The target is a bacterial SCP2 domain-containing protein.

Target sequence: MSLQILTDRITSILGTDSGLDATIKFKTDEGYVFIDSKVVPHTISNLDEDAECTFDVSVKNALKLLEGDLNPMMALMTGKLKIEGDMGVAMTIAKRFGGK

Starting binder sequence: NIKVSDSAVKIFLMFFAVYKFPDEDFTAKDIEIMGKNADKVRKKGEEFFEIEEKVENEEDEKKKEKTLEKALNKVEKESKKLVEEFLKLKRAQ

Backbone model:
């Protein structure tokens, strides 16, 4: 199941203590990935919970972004990625995932 | 007639700044200030959407992608000018 692949990939990238100190949600065509990085170890679930920052993106495109196979500027311009919530949280996440 | 919202411009500028200037520490306030001065970036974004509409029915996917990449480069060129001007003013303080 590709949602589980995305969930596992996010879990692997973040580890148990990423330092992000935020709540993050991926809202996808296959469901949700909710991350609470304000606790150690971080909690990750597929529940629809309120988050400080929400990424609206398909599972396929989320995986491409994480793998560096999709330009985030093009994704934003073409509507493949939408972002809602706290700008400071969004910036922190972009720095963390964009650098890999 | 396609219009680009203030929030869309700020989100794009945030990603652009973080990805293209990785050694700089931008704050949410920095992005807000740049967004208030982003009329040229907004106009290039509107031109991107006009081009995207024109190539909507292009059957050659490689040609369509190349056309959109060229349009994106123009948006990024204006964004780079804005970020560089902001950094120059910030460093002068």
């Amino acid at each position: 199941m590709s949602l589980q692949i995305l969930t596992d990939r996010i879990t692997s990238i973040l580890g148990t203590d990423s330092g992000l100190d935020a709540t993050i949600k991926f809202k996808t065509d296959e469901g949700y990935v909710f991350i609470d990085s304000k606790v150690v170890p971080h909690t990750i679930s597929n529940l629809d919970e309120d988050a400080e920052c929400t990424f609206d993106v398909s599972v396929k495109n989320a995986l491409k972004l994480l793998e560096g196979d999709l330009n985030p500027m093009m994704a934003l311009m073409t509507g493949k990625l939408k972002i809602e919530g706290d700008m400071g949280v969004a910036m922190t996440i972009a720095k963390r995932f964009g650098g890999k | 007639n396609i219009k680009v919202s203030d929030s869309a411009v700020k989100i794009f500028l945030m990603f652009f700044a973080v990805y293209k200037f990785p050694d700089e520490d931008f704050t949410a306030k920095d992005i807000e200030i740049m967004g208030k001065n982003a009329d040229k970036v907004r106009k290039k974004g509107e031109e991107f959407f006009e081009i995207e509409e024109k190539v909507e029915n292009e059957e050659d996917e490689k040609k369509k992608e190349k056309t959109l990449e060229k349009a994106l480069n123009k948006v990024e060129k204006e964004s780079k000018k804005l970020v560089e001007e902001f950094l120059k003013l910030k460093r002068a303080q």

All structures and binding outcomes here are computed predictions, not measurements.

Our first mutant swaps I to L at position 11, in the binder's first helix, where isoleucine rests against the target's L76 and I83. It ranks level with the starting design, which remains our parent. Leucine only grazes target L76 and M87, so the snugger fit seems dispensable.

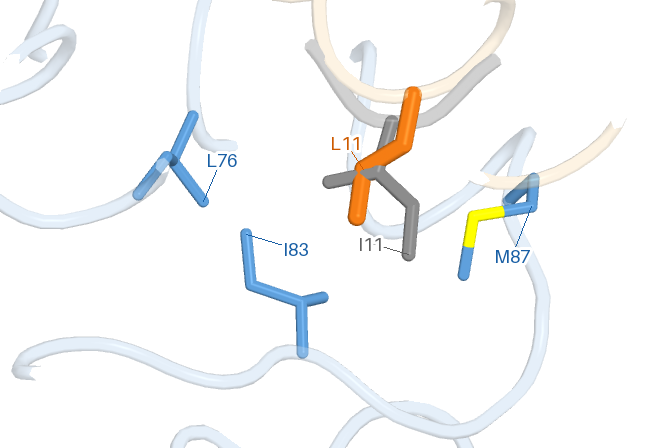
I to L at position 11, with the old side chain gray, the new one orange, and target L76, I83 and M87 blue. Here and below, any dashes link polar atoms that lie close in one sampled model; the text counts only contacts that most of the models share.

Next door, we swap K to I at position 10, where lysine brushes the target's M87. The ranking holds steady. Isoleucine makes the same glancing contact, probably too peripheral for added hydrophobicity to matter.

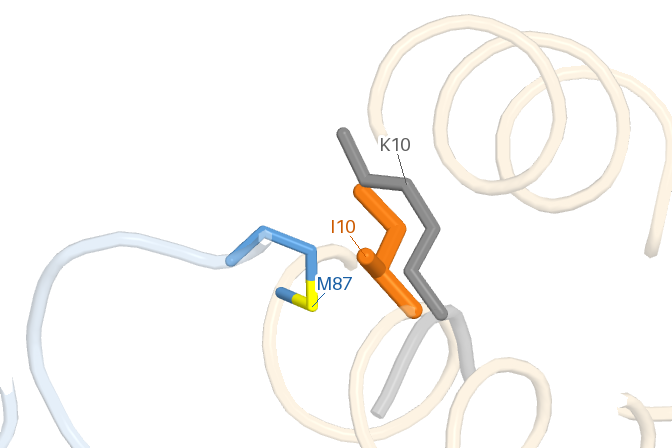
K to I at position 10, beside target M87.

In the third helix, take L to W at position 72, whose leucine lies against target M73 and M74. This mutant scores below the parent. Tryptophan keeps both partners and reaches target M77, but contacts shift elsewhere: some form, while binder V18, A28 and F48 each lose one. The bulky ring may nudge the whole binder out of position.

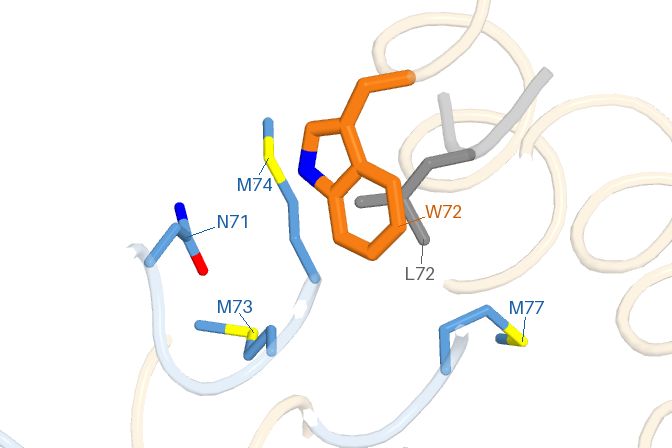
L to W at position 72, with target N71, M73, M74 and M77.

Now try L to A at position 72, facing those same two methionines. It ranks far lower, and the binder cannot be placed reliably. This parent seems to depend on nonpolar contact that a lone methyl group cannot supply.

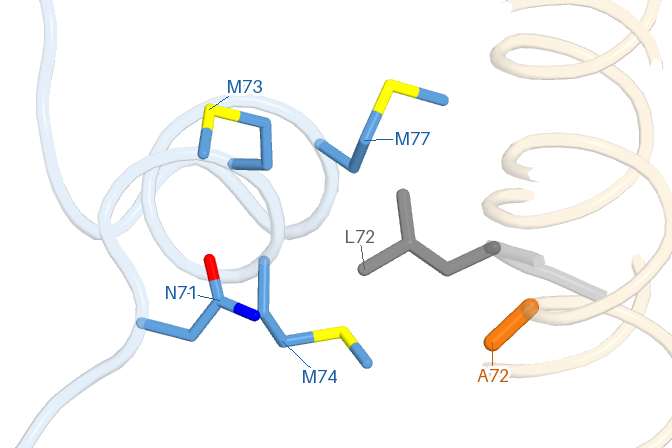
L to A at position 72, overlaid on the parent's pose near target M73 and M74.

Back in the first helix, we swap Y to A at position 19, where tyrosine meets target P72 and G98. This is predicted to be severely damaging. Alanine has no lasting contact with the target, which suggests the large ring is needed to span the gap.

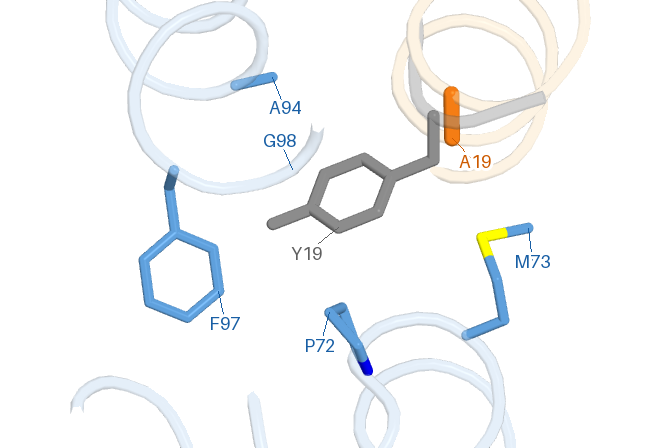
Y to A at position 19, with target P72, M73, A94, F97 and G98.

Beside it comes V to F at position 18, where valine sits against target A94 and K95. The mutant scores far below the parent. No dependable binding arrangement emerges, plausibly because a space suited to valine cannot hold a phenyl ring.

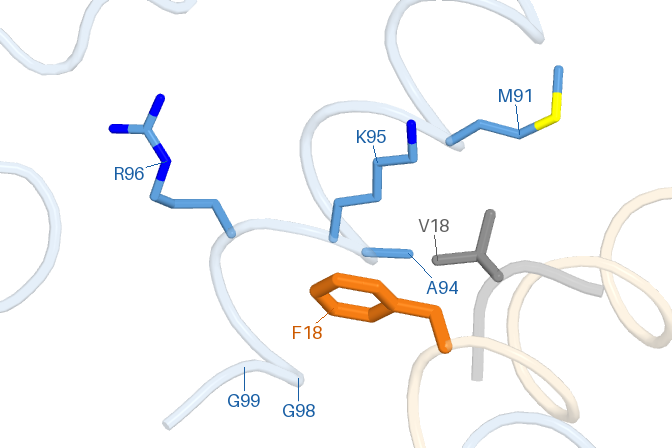
V to F at position 18, near target M91, A94, K95 and G98.

We return to the leucine on target M73 and M74 with L to H at position 72. It underperforms badly in silico, leaving the binder's placement uncertain. A rigid, polar ring is probably a poor substitute for leucine against these methionines.

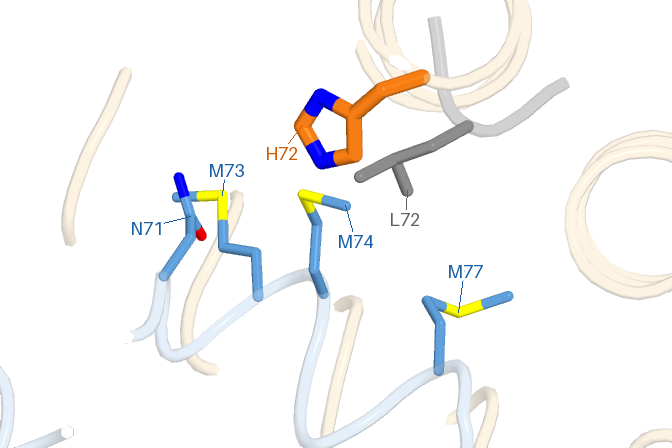
L to H at position 72, with target N71, M73, M74 and M77.

In the second helix, consider F to I at position 48, where the ring covers target M74, M77 and T78. The swap is predicted to be tolerated, without gain. Isoleucine keeps only M77, but binder F49 picks up target T78, binder M14 reaches target A94, and binder E52 forms a salt bridge with target K80. These additions may offset the loss.

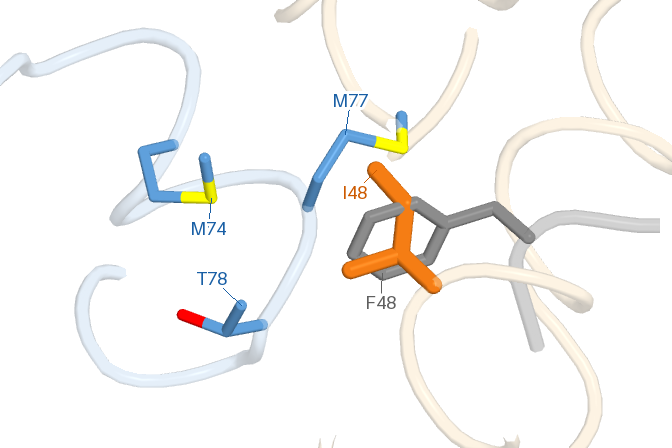
F to I at position 48, facing target M74, M77 and T78.

Next is F to N at position 15, a first-helix site touching target P72, M73, L76, I83 and A94. The mutant ranks alongside the parent. Asparagine retains just M73 and L76, so the ring apparently contributes less than its broad footprint suggests.

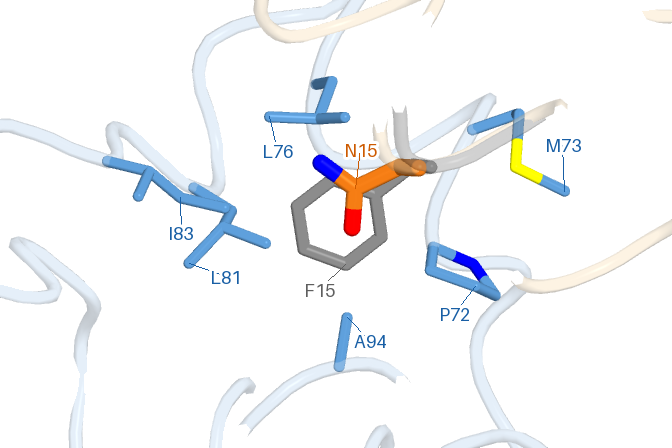
F to N at position 15, among target P72, M73, L76, I83 and A94.

In the loop after that helix, we swap D to G at position 25, where aspartate lightly touches target K95. This one ranks lower. Glycine makes no steady contact, and although the backbone of binder F26 gains a hydrogen bond to target K95, binder A28 and L72 lose target M87 and M73, respectively. Glycine may make the loop too flexible.

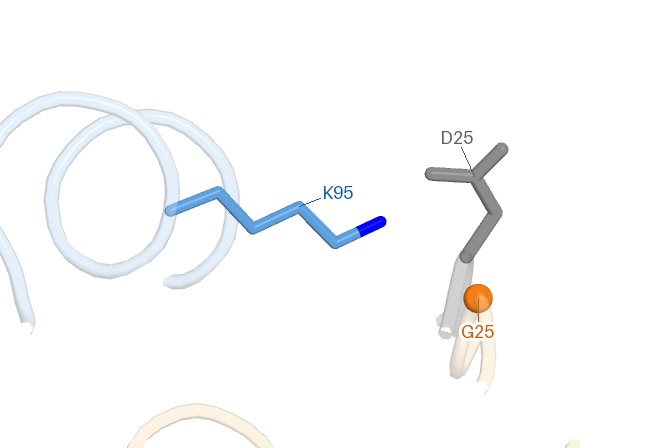
D to G at position 25, near target K95.

Now take G to M at position 45, in the second helix, where glycine hardly reaches target M77. The swap is predicted to stabilize the complex greatly, and this mutant becomes the parent. Methionine settles against M77, while binder F15 gains target L81. The flexible, nonpolar side chain probably fills a vacant space, and methionine also favors a helix more than glycine does.

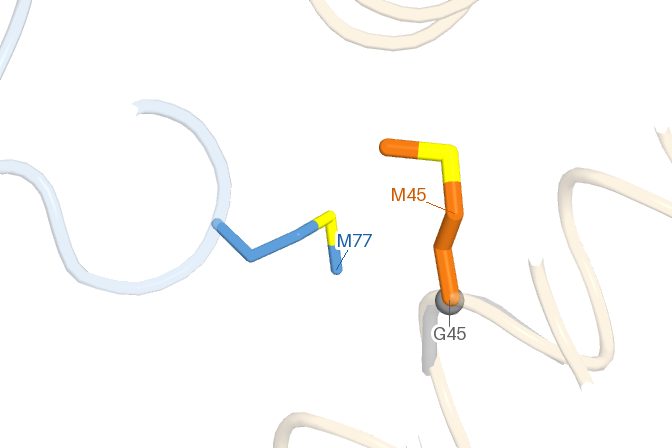
G to M at position 45, beside target M77.

With binder M45 carried forward, we swap M to E at position 14, where the first helix meets target M87, A90 and M91. This is predicted to destabilize the complex severely, and no trustworthy placement is found. The likely cost is burying a negative charge in a nonpolar patch.

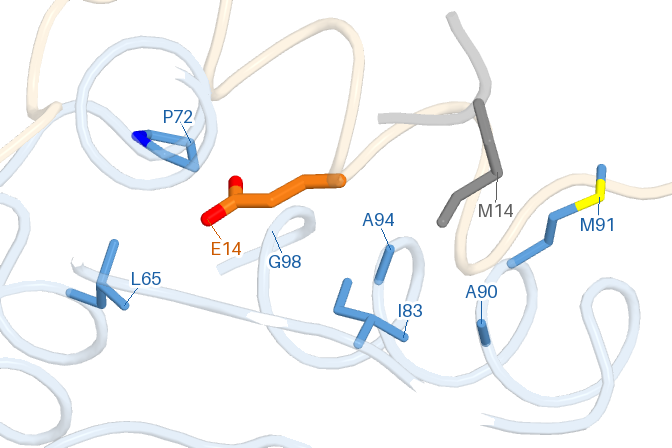
M to E at position 14, overlaid on the parent's pose with target I83, A90, M91 and A94.

Next comes L to N at position 72, where leucine still contacts target M73 and M74. It scores about even with the parent, and leucine stays. Asparagine holds M74, binder F16 and E76 take up target M73, and E76 also hydrogen bonds to target N71. These contacts, perhaps helped by binder M45, may cushion the loss. Because the earlier swaps here had a different parent, we cannot separate the residue's effect from its background.

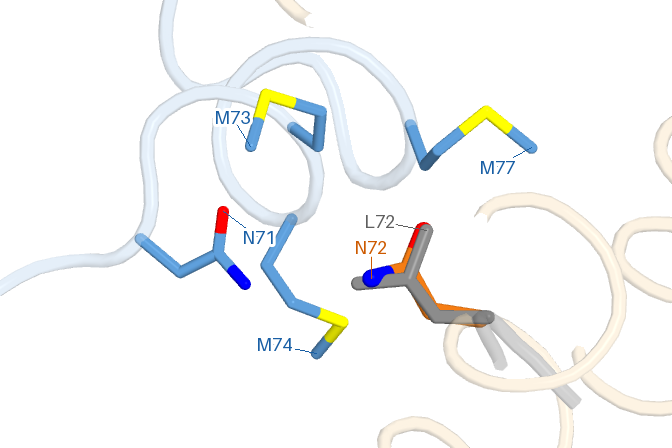
L to N at position 72, with target N71, M73, M74 and M77.

Consider F to L at position 15, whose ring now touches target P72, L76, L81, I83 and A94. The mutant outperforms the parent in silico and replaces it. Leucine contacts target P72, M73 and L76, while binder F12, V18 and I31 gain target L76, M91 and M87, respectively. A smaller side chain that is still hydrophobic may let its neighbors settle closer.

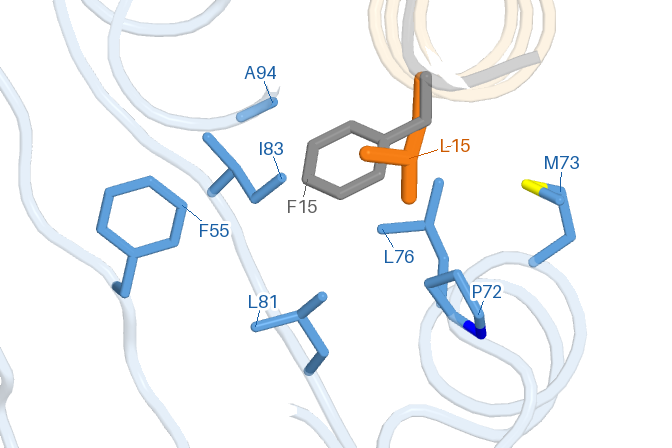
F to L at position 15, among target P72, M73, L76, L81, I83 and A94.

On a parent carrying M45 and L15, we swap F to L at position 26, a loop residue that skims target M91. The ranking is essentially unchanged. Leucine grazes target M91 and K95, and binder D25 loses the salt bridge it makes with K95 in this parent. New contacts from binder L15 and F16 may compensate.

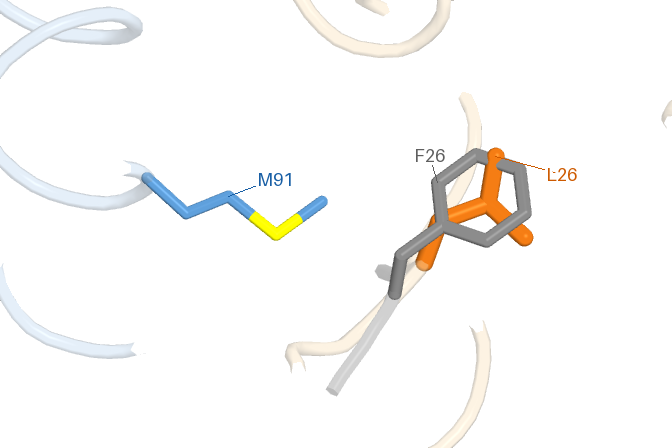
F to L at position 26, near target M91.

In the first helix, try K to V at position 20, where lysine just brushes target M73. This scores neither clearly above nor below the parent. Valine has no stable partner, and binder Y19 loses target G98, suggesting that neither contact is essential.

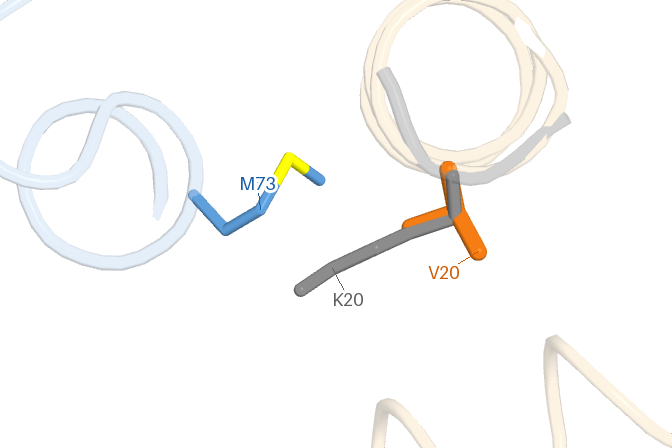
K to V at position 20, near target M73.

Over in the third helix, we swap L to R at position 68, where leucine leans on target M74. Arginine is predicted to be tolerated, with no advantage. It still meets M74, presumably through its hydrocarbon stem, although binder E69 loses its contact there.

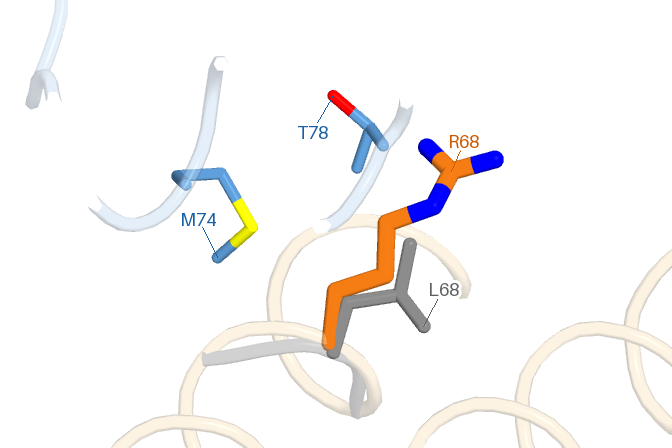
L to R at position 68, with target M74 and T78.

Then there is K to E at position 43, a second-helix site with no regular target partner. The mutant ranks on a par with the parent. Glutamate finds no partner either, which probably explains why reversing the charge matters so little.

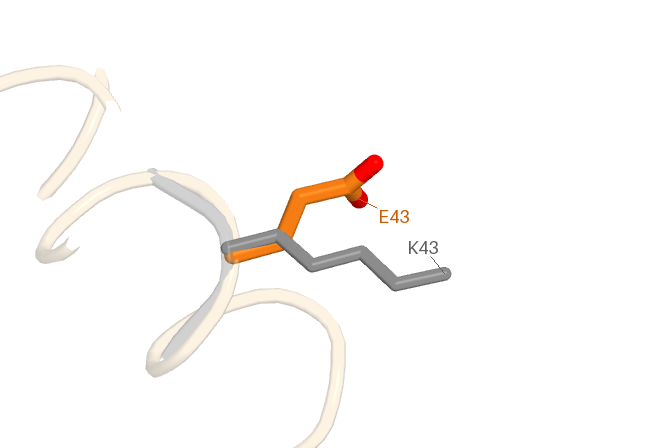
K to E at position 43, with no target residue near enough to draw.

Further along that helix, we swap E to D at position 52, where glutamate grazes target M77 and T78. The predicted effect is neutral. The shorter aspartate falls out of contact and binder V18 loses target M91, both apparently minor losses.

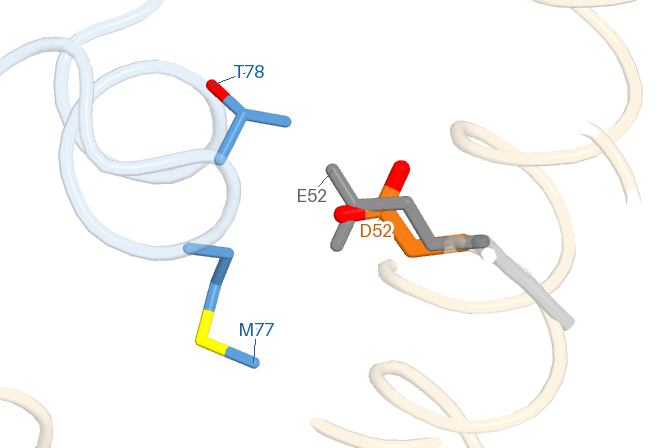
E to D at position 52, near target M77 and T78.

The best design overall combines G to M at position 45 with F to L at position 15, and it ranks far higher than the start, with a confidently predicted interface.

Final binder sequence: NIKVSDSAVKIFLMLFAVYKFPDEDFTAKDIEIMGKNADKVRKKMEEFFEIEEKVENEEDEKKKEKTLEKALNKVEKESKKLVEEFLKLKRAQ

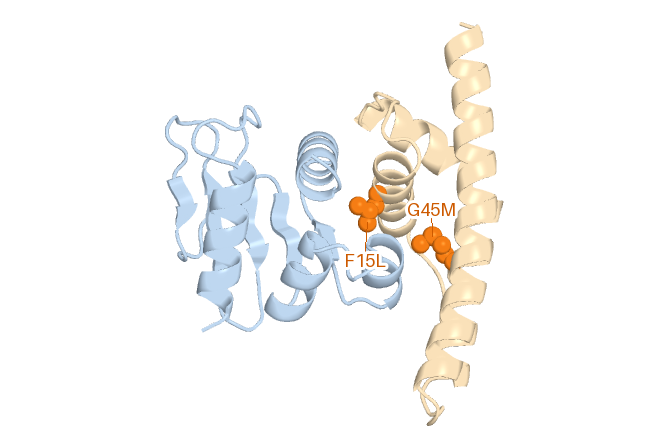
The final complex, with the target pale blue, the binder pale orange, and the changed side chains L15 and M45 as orange spheres.

So what does this target want? The predictions favor nonpolar side chains sized to fit its methionine-rich surface. On the binder's first helix, that means M14 against target M87, A90 and M91, compact V18 against target A94 and K95, and large Y19 against target P72. Leucine is the preferred residue tried at position 15, facing target P72, M73 and L76. On the other helices, the predictions favor binder M45 reaching target M77, and binder L72 against target M73 and M74, though asparagine is tolerated there in a parent with M45.

Binder positions 10, 11, 20, 26, 43, 48, 52 and 68 accept the swaps tried without benefit. What the predictions advise against is a negative charge at 14, a bulky ring at 18, trimming 19 to alanine, glycine at loop position 25, and alanine, histidine or tryptophan at 72.